User: My target is an anti-sigma factor antagonist from Actinospica, possibly just one domain of it. The binder is a nanobody.

Target: MTPLEVQVDRDRPQAAVVTVRGEIDLTSAPRLREALIPAVEQGTTVLELSGVDFCDSSGLRVLVEAGHTARDGATSLRLAAVSPAVMQVLELVSAVEFFAMFPDVETALKD

Starting nanobody: QVQLQESGGGLVQPGGSLRLSCAASGSTSGIILMGWYRQVPGKERELVATIINKGATEFADSARGRFTISRGNAKNTVYLQMNNLKPEDTAVYYCWSLSLSGDEADTWGQGTQVTVSS

This is the structural model for those sequences.
């Protein structure tokens, strides 16, 4: 079992940056959810996904929940450097356009 | 709003089979996944199986090889065929959907009891 690493950076007052590395699956998705949902509830959140090398429906569920949370709270969820593993899942279910995507964190923060 | 209605639970002997059905109604156009979770009292809900429209399915290790998941003709109905049932499959089974539209991402059915006992 490869543990999922999730880091939350609040050094910038206008946005949280959540960085994720590893595999998002049924076992690890709760760790992502516990970091991501509170961040999105509090304000603009950039989710950096370059280090995600596996994502299944459990991971997709967290991402979609986070998107709804941002909409409901009038905050913003921005996906940065979405890895091929995550992109493949989003494309499979036709959810790519549901998310605001950026090539890197710096670009996502400027918006 | 999406609403989910399960049916098909019941009591069955070990080795037996059951077919669960779930019908989605309401604002179903945004649904991107449907599937089944189950819950044993005192434990958290666990994934059993998911399906996208005509695409990939996913199964928990405990279900793989014994269960299949499919969509009905109208695409707003999902079935879970459970074969070679074991006592450890005893749980409340919940239909679940994930939607890009509407107020909430997740919608849950009311649950249907499956009991595997001799």
């Amino acid at each position: 079992m490869t543990p999922l690493e999730v880091q939350v950076d609040r050094d910038r007052p206008q946005a949280a940056v959540v960085t994720v590395r590893g595999e998002i699956d049924l076992t690890s998705a709760p760790r992502l959810r516990e970091a991501l949902i509170p961040a999105v509830e509090q304000g603009t959140t950039v989710l950096e996904l370059s280090g995600v090398d596996f994502c299944d429906s459990s991971g997709l569920r967290v991402l979609v929940e986070a998107g709804h949370t941002a909409r409901d709270g009038a905050t913003s969820l921005r996906l940065a450097a979405v890895s091929p593993a995550v992109m493949q899942v989003l494309e499979l279910v036709s959810a790519v356009e549901f998310f605001a995507m950026f090539p890197d964190v710096e670009t996502a923060l400027k918006d | 709003q999406v609403q989910l209605q399960e049916s098909g639970g019941g009591l069955v002997q070990p080795g037996g089979s059951l077919r669960l059905s779930c019908a989605a109604s309401g604002s179903t156009s945004g649904i991107i996944l449907m599937g089944w979770y189950r819950q044993v009292p005192g434990k958290e809900r666990e994934l059993v199986a998911t399906i996208i429209n005509k695409g990939a399915t996913e199964f928990a290790d405990s279900a793989r090889g014994r269960f299949t998941i499919s969509r009905g003709n109208a695409k707003n109905t999902v079935y879970l065929q459970m074969n070679n049932l074991k006592p450890e499959d005893t749980a409340v089974y919940y239909c679940w959907s994930l939607s890009l539209s509407g107020d909430e991402a997740d919608t849950w059915g009311q649950g249907t009891q499956v009991t595997v006992s001799s």

What is the site like?

Expert: It is mostly helical. The target offers hydrophobic side chains such as Leu60, Val64, Leu92, Val93 and Phe98, alongside polar Asp56, Ser57, Arg61 and His68. Numbering is sequential along each chain, with no antibody scheme. The structures and outcomes here are all computed predictions, untested by experiment.

User: What happens in the binder's CDR2 with glutamine in place of Thr50 and arginine in place of Glu58?

Expert: Predicted binding is weaker. Glu58 hydrogen-bonds to the side chain and backbone of the target's Ser57, while arginine only grazes it, as does Gln50. Those bonds may matter more than removing a negative charge near the target's Asp56. The starting design remains the baseline.

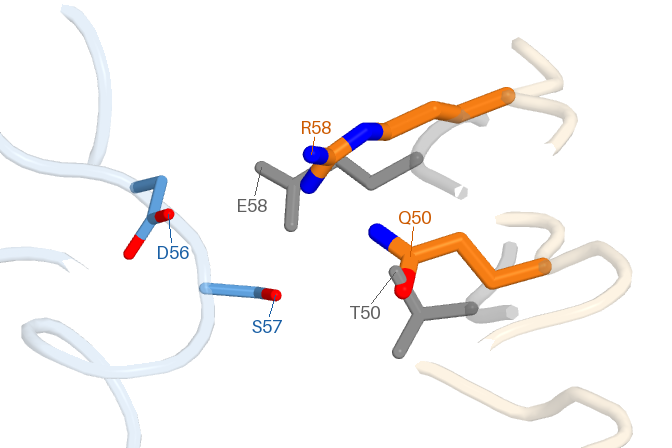
Gln50 and Arg58 near target Asp56 and Ser57, with old side chains gray, new ones orange and target residues blue. Dashes in these pictures mark polar contacts in a single prediction; only those that persist from model to model count as bonds in the text.

User: And in CDR3, tyrosine in place of Leu98 with asparagine in place of Glu104?

Expert: This mutant is expected to hurt. Tyr98 gains a hydrogen bond to the target's Arg61 backbone but gives up leucine's packing on Leu60. Asn104 makes no lasting contact, and the binder's Ser99 loses its backbone bond to target His68.

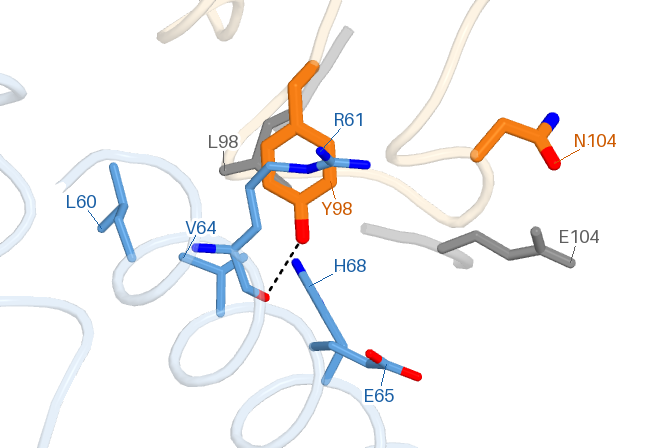
Tyr98 and Asn104 with target Leu60, Arg61, Val64 and His68.

User: How about phenylalanine in place of Ile52 and arginine in place of Glu104?

Expert: Predicted affinity is higher. Ile52 rests only against the target's Leu92, whereas the larger ring also reaches Ser57, Val89 and Val93. Position 104 skims His68 either way, so fuller hydrophobic packing is the likelier cause, though neither swap is isolated. Both enter the baseline.

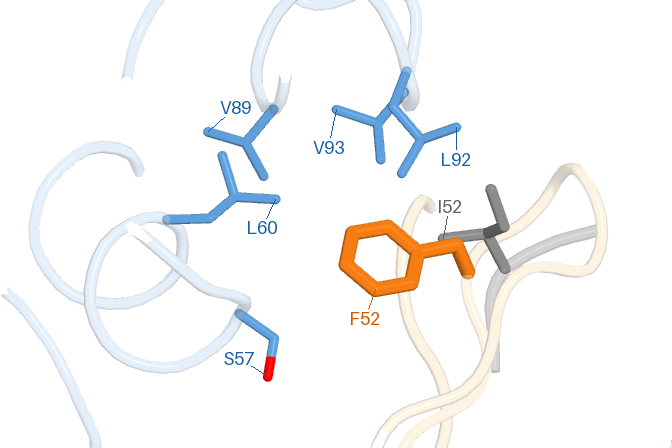
Phe52 with target Ser57, Val89, Leu92 and Val93.

User: From there, glutamine in place of Leu33 and alanine in place of Arg104?

Expert: Predicted binding is much weaker. Leu33, in CDR1, lies against the target's Ser57 and Leu60, which glutamine scarcely meets. A polar amide probably suits that spot poorly. Ala104 stays marginal, and the binder's Phe52 loses target Val89.

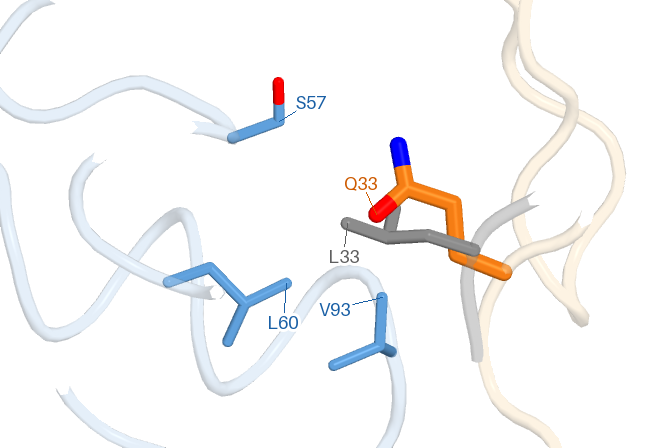
Gln33 with target Ser57, Leu60 and Val93.

User: What about lysine in place of Ile32 and proline in place of Trp96?

Expert: That is expected to hurt badly. No reliable binding arrangement emerges, so the new contacts are unknown. In the baseline, Ile32 covers the target's Leu60 and Val93, and Trp96 leans on Arg61. A charge on that hydrophobic patch, or a proline distorting the base of CDR3, could be responsible.

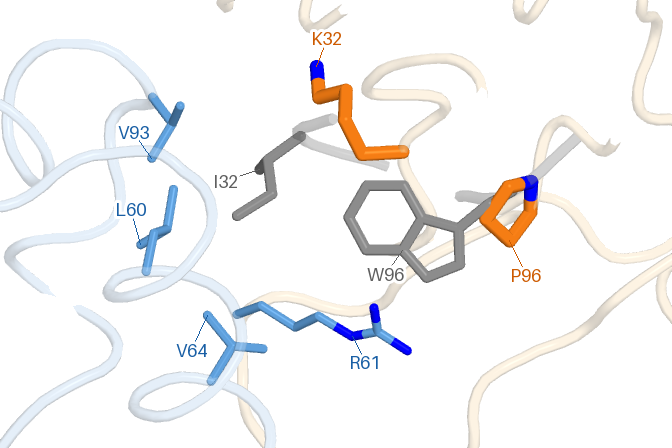
Lys32 and Pro96, overlaid on the baseline's pose, with target Leu60, Arg61 and Val93.

User: Arginine in place of Gly102, with serine in place of Arg104?

Expert: Predicted affinity is lower. Both positions originally just brush the target's His68. Arg102 now packs against Arg71, pairing positive side chains, while the binder's Leu98 leaves target Leu60 and its Ala105 leaves Val64 and Glu65. The loop may be seated less well.

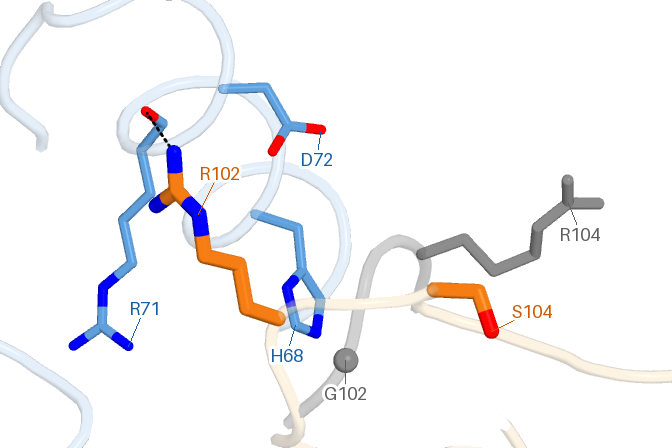
Arg102 and Ser104 near target His68, Arg71 and Asp72.

User: Suppose there is tyrosine in place of both Thr50 and Trp96?

Expert: The mutant's predicted binding is far weaker. Tyr50 keeps contact with the target's Ser57, and Tyr96 adds a hydrogen bond to Arg61. However, the binder's Leu33 comes off Ser57 and Leu60, and Phe52 off Val89, suggesting a cost to neighbouring packing.

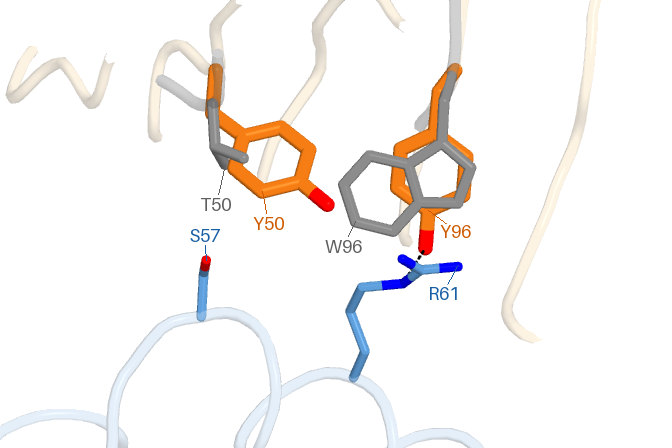
Tyr50 and Tyr96 with target Ser57 and Arg61.

User: And threonine in place of Phe52 with glutamine in place of Asp106?

Expert: The pair is expected to hurt. Little threonine keeps only Val93 of the target residues the ring covers. In CDR3, Gln106 replaces the salt bridge to target Arg61 with a neutral hydrogen bond and packing. Either loss could contribute.

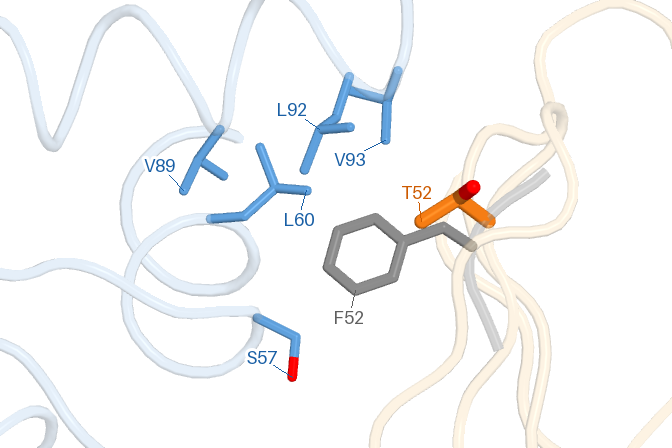
Thr52 with target Ser57, Val89, Leu92 and Val93.

User: What if threonine in place of Phe52 comes with proline in place of Arg104?

Expert: Predicted affinity is much lower. Thr52 again holds only the target's Val93. Pro104 has no stable contact and may reshape CDR3, since the binder's Ala105 loses target Val64 and Glu65, and its Asp103 approaches the similarly negative Asp72.

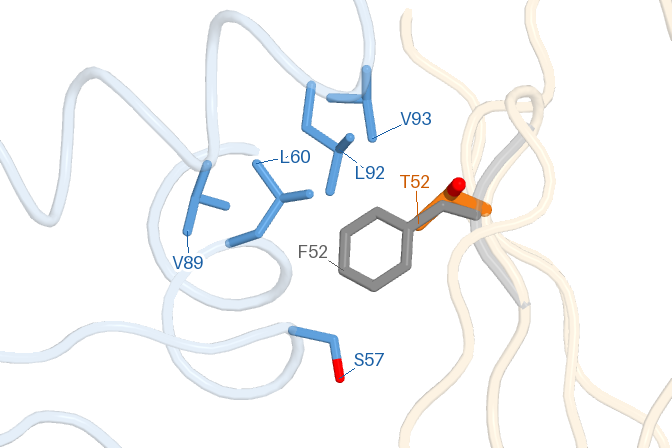
Thr52 beside target Leu60, Val89, Leu92 and Val93.

User: How does tyrosine in place of Phe52 fare with arginine in place of Lys54?

Expert: Predicted binding is stronger. Tyrosine loses the target's Val89 but retains Ser57, Leu92 and Val93, adding a hydrogen bond to the Ser57 backbone. Arg54, also in CDR2, keeps lysine's bond to Ser94 and trades packing on Leu92 for a bond to its backbone. These polar anchors plausibly secure the loop, and both swaps join the baseline.

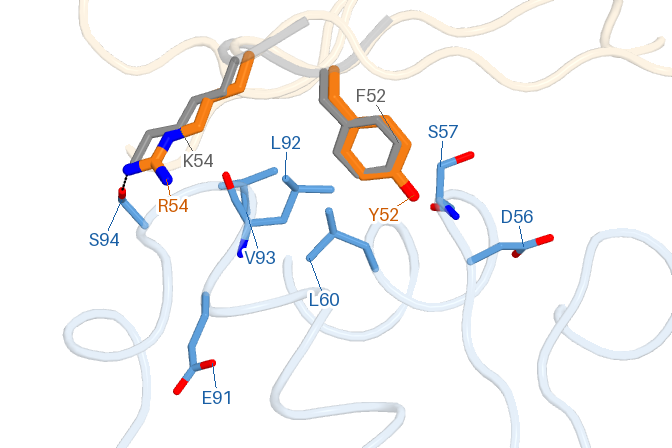
Tyr52 and Arg54 with target Ser57, Leu92, Val93 and Ser94.

User: Then tyrosine in place of Leu33 and isoleucine in place of Arg54?

Expert: This is expected to hurt considerably. Tyr33 keeps leucine's packing and bonds to the backbone of target Ser57 and Arg61. But isoleucine's side chain cannot hydrogen-bond, so it merely rests on Leu92, forfeiting the bonds to that residue and Ser94. The binder's Tyr52 also loses Leu92, so a loosened CDR2 may be the cause.

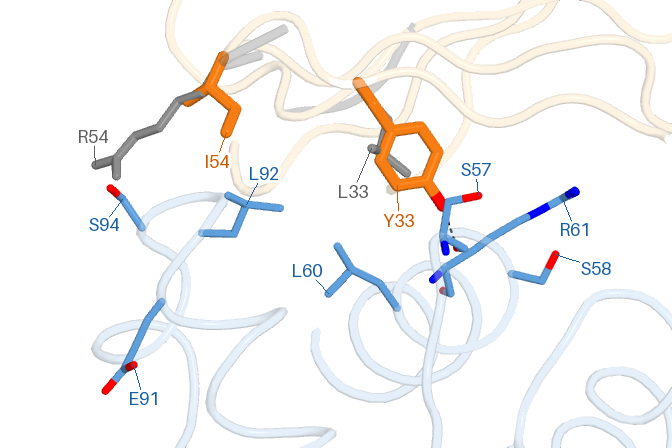
Tyr33 and Ile54 with target Ser57, Arg61, Leu92 and Ser94.

User: Isoleucine in place of Leu33, with threonine in place of Asn53?

Expert: Predicted affinity is lower. Ile33 meets the same target residues as leucine, and Thr53 loses only asparagine's faint touch on Leu92 and Val93. The contacts offer no clear explanation.

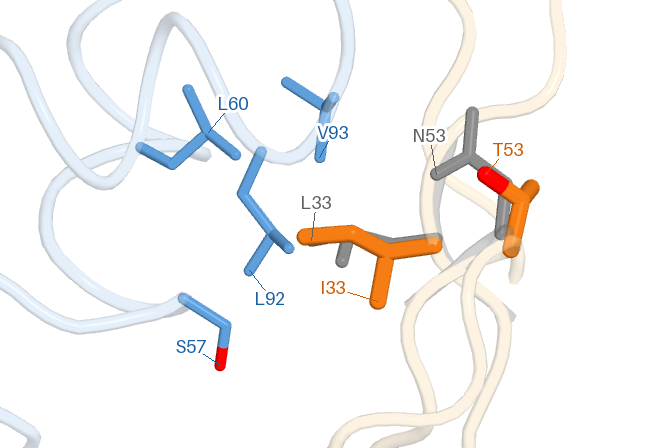
Ile33 and Thr53 with target Ser57, Leu60, Leu92 and Val93.

User: What about valine in place of both Leu98 and Leu100?

Expert: Shortening them gives weaker predicted binding. Val98 no longer reaches the target's Leu60, nor Val100 its Ala95. Leucine's length seems to fill this hydrophobic surface better.

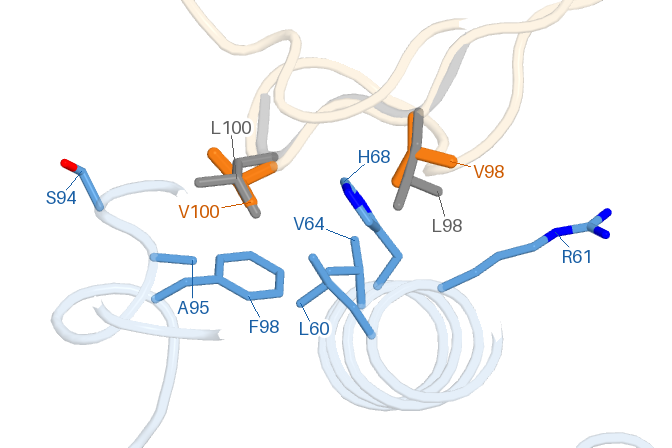
Val98 and Val100 with target Leu60, Val64, Ala95 and Phe98.

User: Tyrosine in place of Trp96 and threonine in place of Ser101?

Expert: These swaps are expected to hurt. Tyr96 still packs on the target's Arg61, and position 101 remains at the fringe of His68. Yet the binder's Leu33 loses Ser57 and Leu60, as in the other Tyr96 mutant, hinting that tryptophan helps position it.

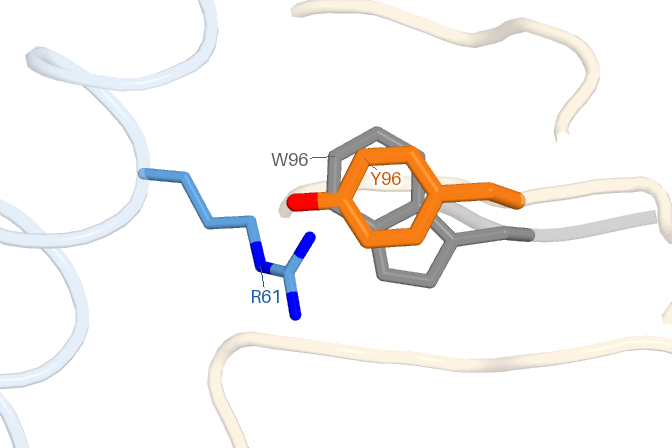
Tyr96 with target Arg61.

User: And alanine in place of Leu100 with arginine in place of Gly102?

Expert: Predicted affinity is far lower. Alanine retains the target's Phe98 but loses Val64 and Ala95, probably leaving that patch underfilled. Arg102 finds no consistent partner.

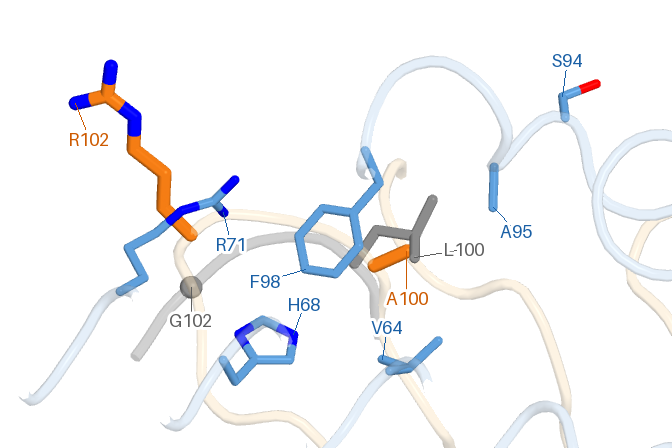
Ala100 and Arg102 with target Val64, His68, Ala95 and Phe98.

User: How about phenylalanine in place of Leu98 and alanine in place of Gly102?

Expert: Predicted binding is weaker. Phe98 keeps the target's Arg61 and Val64 but misses Leu60, just as tyrosine and valine do, so shape appears to matter beyond hydrophobicity. Ala102 hardly meets His68, and the binder's Ser99 and Ala105 lose their contacts there.

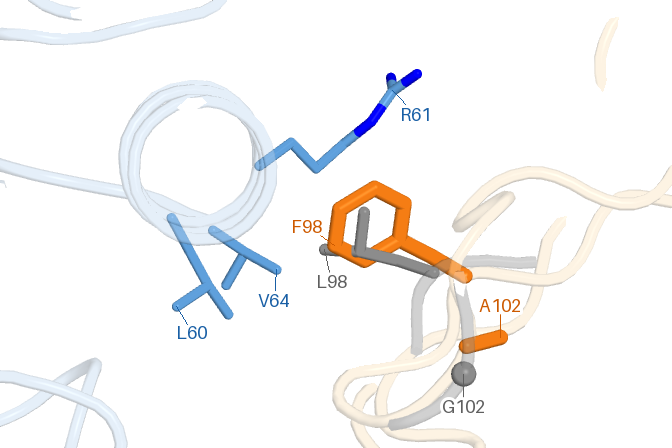
Phe98 and Ala102 with target Leu60, Arg61 and Val64.

User: Which design comes out best overall?

Expert: The baseline carrying Tyr52, Arg54 and Arg104. Its predicted affinity is higher than the starting design's, and its interface is modelled with confidence.

Final nanobody: QVQLQESGGGLVQPGGSLRLSCAASGSTSGIILMGWYRQVPGKERELVATIYNRGATEFADSARGRFTISRGNAKNTVYLQMNNLKPEDTAVYYCWSLSLSGDRADTWGQGTQVTVSS

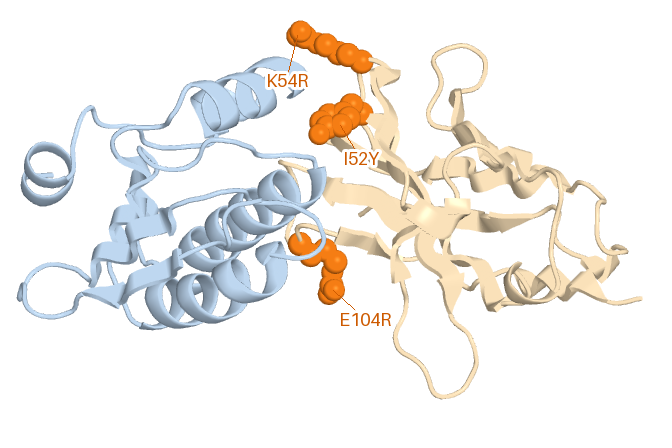
The final complex, with the target pale blue, the binder pale orange and side chains that differ from the start as orange spheres.

User: So what does this target want from a binder?

Expert: The predictions favor hydrophobic coverage backed by polar anchors, though paired swaps leave individual contributions uncertain. The binder's Ile32, Leu33, Leu98 and Leu100 cover the target's Leu60, Val64, Val93, Ala95 and Phe98. Position 52 favors an aromatic ring over target Leu92 and Val93, and position 54 a long hydrogen-bond donor reaching Ser94, with tyrosine and arginine the best pairing tried. The binder's Glu58 bonds to target Ser57, while its Trp96 and Asp106 give Arg61 an aromatic surface and an opposite charge.

The predictions argue against shrinking these hydrophobic side chains, making them polar, or putting rings at 33 or 98. Proline at 96 or 104 and arginine at 102 also look unfavorable, as does gaining a hydrogen bond at the cost of existing packing.